Researcher: The target is the Rap1a immunity protein domain-containing protein from Agrobacterium vitis: MRLFFFVVLTALTGTPASALTSAELLQSDQNYARGYLWGALNSYLLLVSPEANGDNEKARASRLKCLQNAKINDRIFHQAVIGYINLNPRALTEDAVGPMIRTLIEICER

The starting minibinder is: MEEFSEYEAGYLEGIFEILLEYKRKIRENGDEEAQSPFIRAYRILIELRDKAEDEGVKELLERVVEKIESLV

Predicted structure:
């Protein structure tokens, strides 16, 4: 109930809370962080691709195939993102979704 | 009956963060494809709900789906 209340409250207030930073992600419960990154990744792959280039469908298909071929799961992806943040301390003040996207690019776009 | 886990909370927060970021980009660009992202979000959430085996996770995802549908 607390969990649902937190999510609903954030959405209903219409006042955007600050996005979760990488530093806050590192300090959070590990199961929460793992879920956060997996949910954001799934949403990103299916909603937000580099549409600016006009190849949205092709980019999405390529990234989905990459993750399937590499058998990347939520645990592996979580560790990869944490590793990226640890190697890039400037990421600590960034919204965690930024380093997450860069980690995906590192894995799949070589 | 289990309460929602930290994983499920994170999962929904991650989904919403990307949706909010995408919504901002569309608003800035005036992109007519704004409706397409909500359809994709709907499909993702339906798929995740169908894959979920935990009843608590299914209920959570069902409520999120209802919320998206109410925005239309």
């Amino acid at each position: 109930m607390r969990l649902f209340f937190f999510v609903v409250l954030t959405a209903l207030t219409g006042t955007p809370a600050s996005a979760l930073t990488s530093a806050e992600l590192l300090q959070s419960d590990q199961n929460y962080a793992r879920g956060y990154l997996w949910g954001a990744l799934n949403s990103y792959l299916l909603l937000v691709s580099p549409e600016a280039n006009g190849d949205n469908e092709k980019a999405r298909a390529s990234r989905l195939k990459c993750l399937q071929n590499a058998k990347i799961n939520d645990r592996i992806f979580h560790q990869a993102v944490i590793g990226y943040i640890n190697l890039n301390p400037r990421a600590l003040t960034e919204d965690a979704v930024g380093p997450m996207i860069r980690t995906l690019i590192e894995i799949c776009e070589r | 009956m289990e309460e929602f886990s930290e994983y499920e909370a994170g999962y929904l927060e991650g989904i919403f963060e990307i949706l909010l970021e995408y919504k901002r980009k569309i608003r800035e660009n005036g992109d007519e494809e704004a409706q397409s992202p909500f359809i994709r979000a709907y499909r993702i959430l339906i798929e995740l709900r169908d894959k979920a085996e935990d009843e608590g996770v299914k209920e959570l995802l069902e409520r999120v789906v209802e919320k998206i549908e109410s925005l239309v």

Where do they meet?

Modeller: The binder's first helix lies along the target helix carrying Y32, G35, W38, G39 and S43. Glycines have no side chain, so G35 and G39 leave room for binder residues to come close. Acidic D29 and D74 lie toward one end of the site, and nonpolar L46, L47 and V48 toward the other. All structures and outcomes here are computed, with each effect judged from a predicted interface and nothing measured in a lab.

Researcher: With Y7N in the first helix, does the binder hold the target more firmly?

Modeller: No, less firmly, by prediction. Binder Y7 rests against target N31, R34, G35 and D74 and hydrogen bonds to D74. Asparagine reaches only N31, bonding to its backbone, and the binder shifts. That bond apparently does not make up for the ring here, so the starting design remains the parent, the best so far.

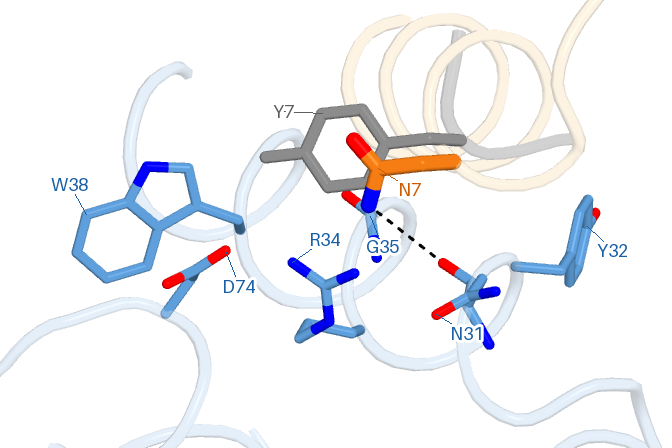
Y7N, old side chain gray and new orange, with target N31, R34, G35 and D74 in blue. Throughout, dashed lines are the polar contacts of just the one model drawn; the description keeps to bonds found in a majority of the models.

Researcher: Do R40N, in a loop, and A41P, in the third helix, leave binding intact?

Modeller: Yes, and they improve predicted binding. Binder R40 sits near target R60, so asparagine may relieve a repulsion. A41 only grazes target L47, and neither new residue makes a lasting contact. The binder resettles, bringing its F16 and L20 against target A11, T10 and G14. Neither swap can be credited alone, and both enter the parent.

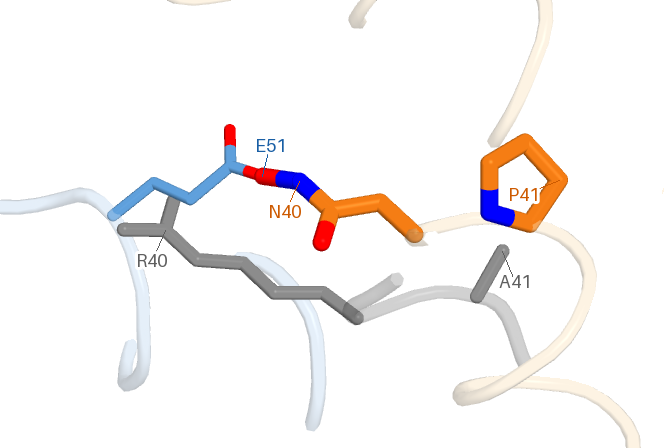
R40N and A41P near target E51, with the old binder overlaid on the new pose.

Researcher: Do Y7D, I15L and L48F make a better or a worse binder?

Modeller: A worse one, as modelled. Aspartate at 7 keeps only target N31 and brings a negative charge toward D74. In the same helix, L15 gains a backbone hydrogen bond to target S43 but loses G39, while F48, in the third helix, loses N42. Any of these losses could matter.

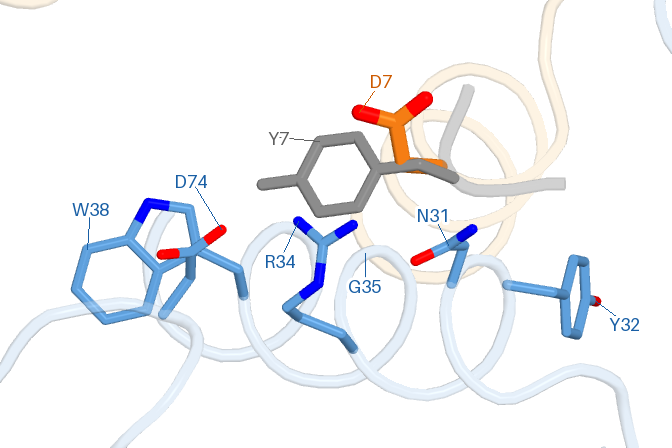
Y7D with target N31, R34, G35 and D74.

Researcher: Is the candidate with F4H, A9T and E13P predicted to improve on the parent?

Modeller: No, it is a step backward. The binder's loop residue F4 loses its contact with the target's own F4, while T9 touches target Y32 as alanine does. P13 keeps target Y36 but gives up glutamate's packing and hydrogen bond with Y32, and the pose moves. Proline tends to disrupt helices, making it a plausible but unproven cause.

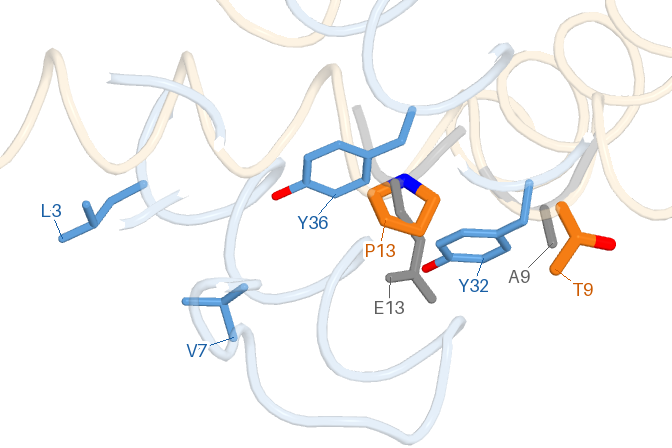
E13P and A9T with target Y32 and Y36.

Researcher: Should I prioritize Y11F, in the first helix?

Modeller: Yes, predicted binding rises. Both rings cover target G35, W38 and G39, and removing the hydroxyl costs a hydrogen bond to N42. The binder shifts, with its V57 now meeting target W38 and its E47 meeting L47. A purely nonpolar ring seems to seat better on this patch. This candidate becomes the parent.

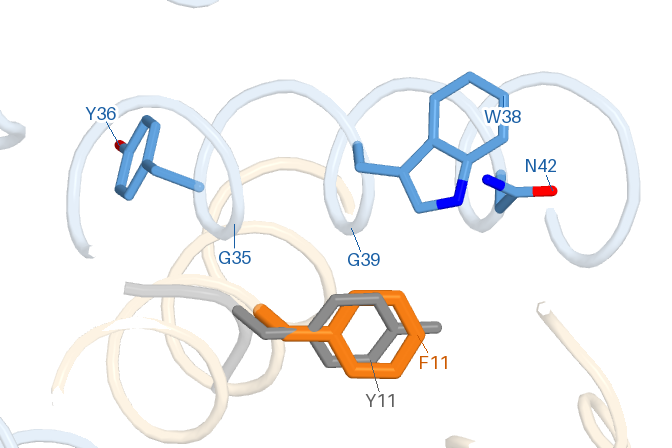
Y11F with target G35, W38, G39 and N42.

Researcher: Does Y7F give a firmer hold?

Modeller: No, the predicted hold is about as firm as before. Phenylalanine loses the hydrogen bond to target D74 but still lies against it, along with N31, R34 and G35. The hydroxyl appears dispensable. The parent keeps Y7.

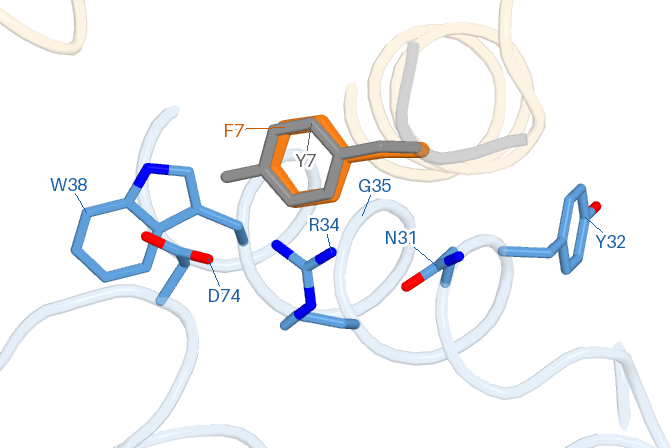
Y7F with target N31, R34, G35 and D74.

Researcher: Does binding survive E17D and Y22F in the first helix, with P37R in the second?

Modeller: Yes, and it is predicted to improve. The shorter D17 no longer sits close to target D95, a like charge, and hydrogen bonds to Y36 and the L20 backbone. F22 trades target V48 for Y44, L47 and P50, a largely nonpolar patch that suits it. R37 just brushes V48 and P50, where proline has no regular contact. The pose also moves, and the credit cannot be divided. All three join the parent.

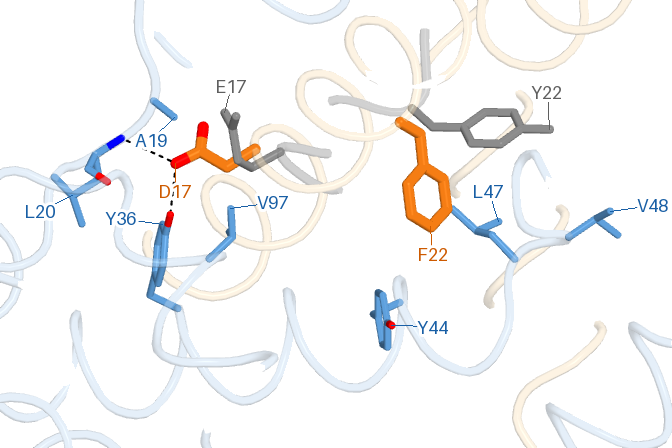
E17D and Y22F with target L20, Y36, Y44, L47 and V48.

Researcher: Is the binder better or worse with I15W and L61I?

Modeller: Far worse, in the prediction. Binder I15 fits against target G39 and S43. Tryptophan adds a backbone hydrogen bond to S43 but loses G39, and binder L48 comes off S43. Position 61, in the fourth helix, has no consistent target contact either way. Crowding at 15 is the likelier explanation, though L61I could affect the fold.

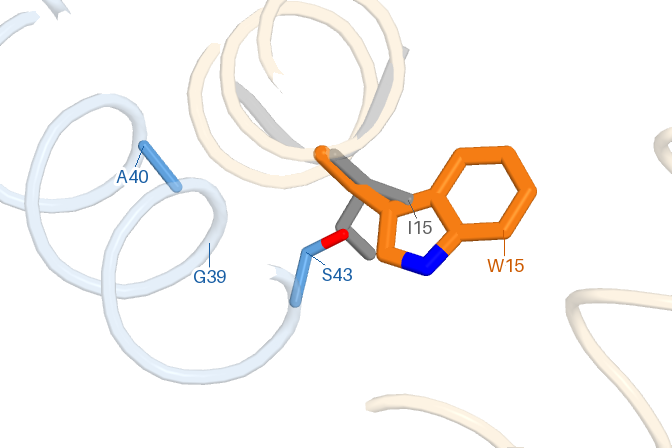
I15W with target G39, A40 and S43.

Researcher: Are Y7F, E13V and N40R together an improvement?

Modeller: No, a predicted step backward. F7 loses the bond to target D74 but adds packing on W38. V13 keeps target Y32 and Y36 and exchanges F6 for L3, while R40 makes no stable contact. Binder F22 and I44 both leave target L47. Valine is a poor helix former and R40 restores a positive charge, but the cause is unresolved.

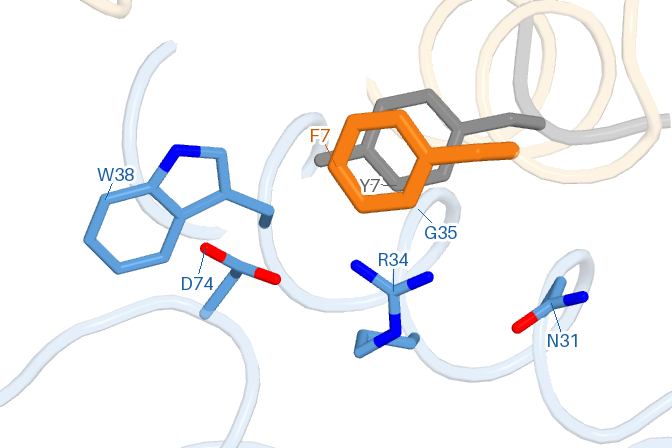
Y7F with target R34, G35, W38 and D74.

Researcher: Should I prioritize F16W, L20I and I26Y, all in the first helix?

Modeller: There is no particular reason to, as predicted binding is unchanged. W16 moves from target V7 to A11, and I20 gives up P16 and A19, only skimming A17. Y26 keeps target P50 and adds hydrogen bonds to the V48 and S49 backbone. Gains and losses may cancel, or these edge contacts may matter little. The parent stays.

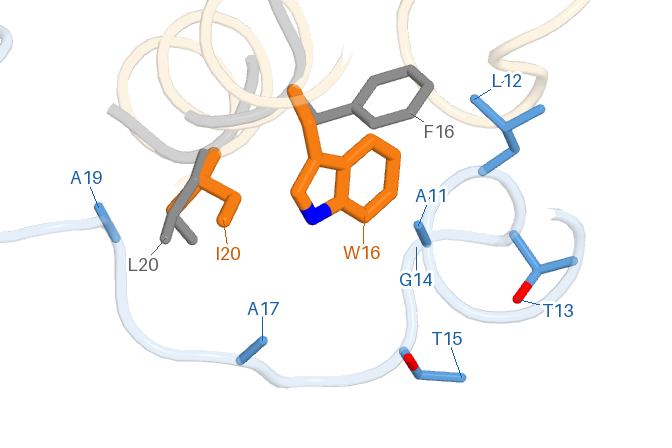
F16W and L20I with target A11, A17 and A19.

Researcher: Would Y7N, F16L and L71Y tighten the grip?

Modeller: No, the modelled grip is much the same. N7 again trades the ring's contacts for target N31. L16 leaves target V7 for T10, A11 and P16, and Y71, in the fourth helix, loses target F4. Y7N alone is harmful in the starting design, so either this parent depends less on the ring or the other swaps compensate. None is kept.

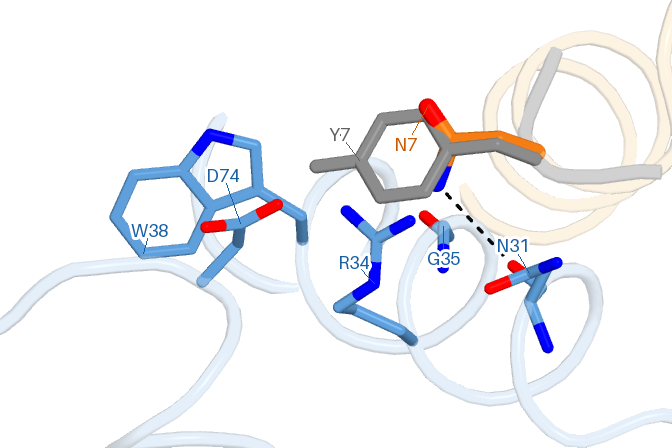
Y7N with target N31, R34, G35 and D74.

Researcher: Do E13V and I15W leave binding intact?

Modeller: No, they severely impair predicted binding. V13 retains target Y32 and Y36, exchanging F6 for L3 and V7. W15 leaves target G39 and spreads over N42, S43 and L46, while binder I44, L48 and V57 lose their respective contacts with L47, S43 and W38. The large ring may be levering its neighbours off the target.

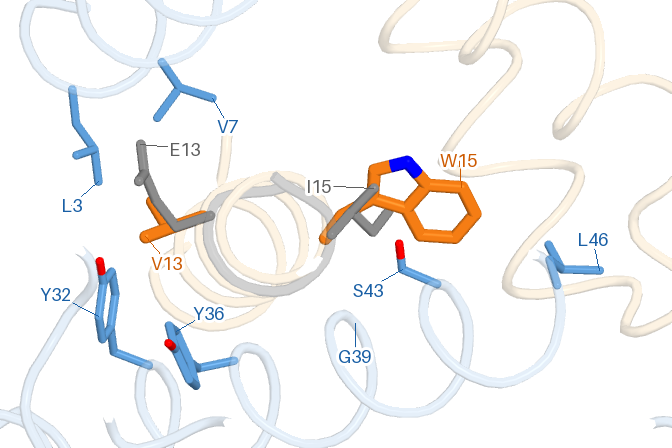
E13V and I15W with target Y32, Y36, G39, S43 and L46.

Researcher: What about Y7F with I15W, better or worse?

Modeller: Much worse, as computed. F7 lies on target R34, G35, W38 and D74 without the hydrogen bond. W15 keeps target G39 this time and adds N42, yet binder L48 loses S43 and L47, and V57 loses W38. Tryptophan is the common factor in these large drops, and displaced neighbours explain them better than its own contacts do.

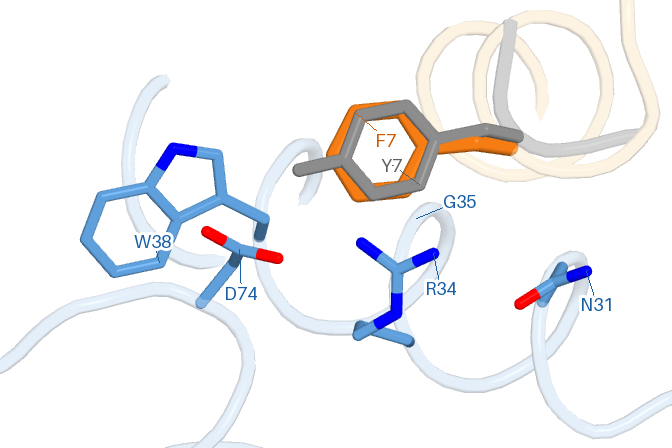
Y7F with target R34, G35, W38 and D74.

Researcher: Do F11K, I26V and A52M improve on the parent?

Modeller: No, they are predicted to set it back. K11 keeps target G35 and G39 but loses W38, putting a charge where a nonpolar ring fits. The smaller V26 loses target P50, while M52, in a loop, packs against N42 and L46. Binder D54 gains a hydrogen bond to target W38 as V57 leaves it. Lysine is a reasonable suspect, but is not isolated.

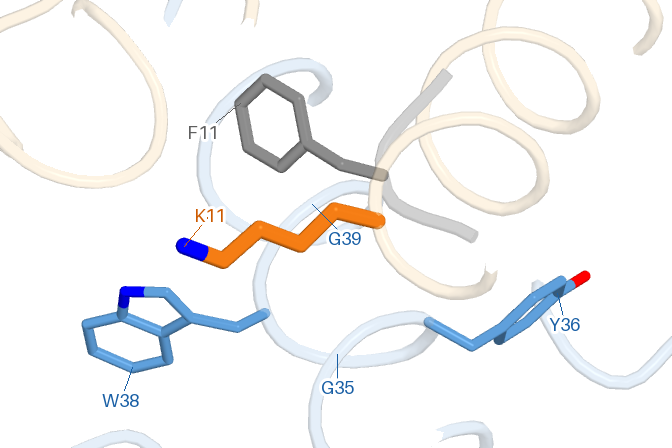
F11K with target G35, W38 and G39.

Researcher: Should I prioritize I26M?

Modeller: Not particularly, since predicted binding holds level. Methionine touches target P50 just as isoleucine does, suggesting either nonpolar shape serves at this edge. The parent keeps I26.

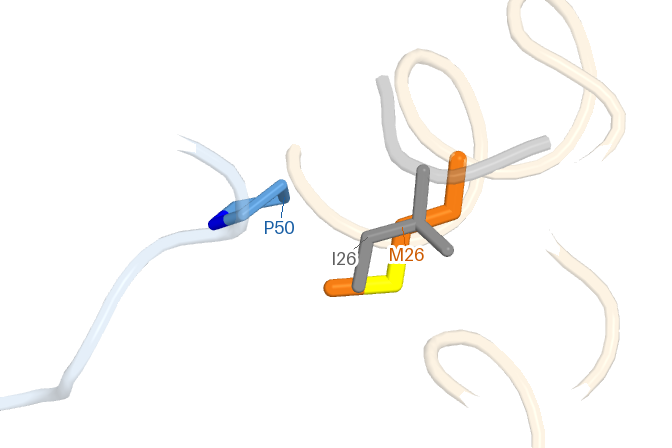
I26M with target P50.

Researcher: Does Y7F alone make this parent hold more firmly?

Modeller: No, about as firmly, by prediction. The ring stays on target R34 and G35, losing the bond to D74 while packing against it and W38. The swap is not kept, but its neutrality points to I15W as the source of the large drop when the two are paired.

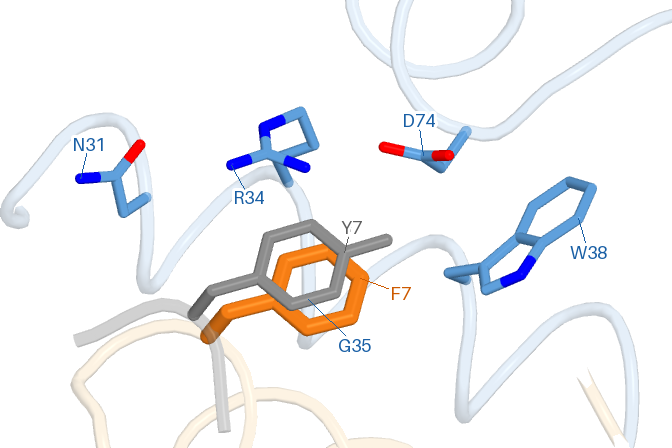
Y7F with target R34, G35, W38 and D74.

Researcher: Which design is best overall?

Modeller: The seventh candidate, carrying R40N, A41P, Y11F, E17D, Y22F and P37R. Its interface is confidently predicted and ranks far above the start. Its sequence is: MEEFSEYEAGFLEGIFDILLEFKRKIRENGDEEAQSRFINPYRILIELRDKAEDEGVKELLERVVEKIESLV

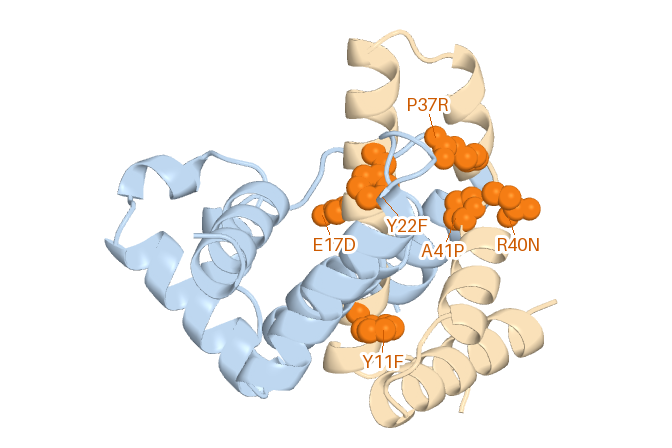
The final complex, target pale blue and binder pale orange, with side chains changed from the start as orange spheres.

Researcher: What does this target want from a binder?

Modeller: The predictions favor a helix lying close over the target's glycines, with phenylalanine at binder position 11 covering G35, W38 and G39, and a modest side chain, isoleucine, at 15 against G39 and S43. Either tyrosine or phenylalanine serves at 7. Binder I18, I44, L48 and V57 supply further nonpolar packing. As part of combined swaps, the predictions also favor aspartate at 17, bonding to target Y36 and L20, phenylalanine at 22 beside Y44, L47 and P50, and an uncharged residue at 40. Positions 16, 20 and 26 look more forgiving.

Above all, they argue against tryptophan at 15. Lysine at 11, aspartate at 7, and proline or valine at 13 appear only in losing combinations, so the case against them is less certain. Asparagine at 7 is a risk, and an added hydrogen bond is no guarantee of better predicted binding.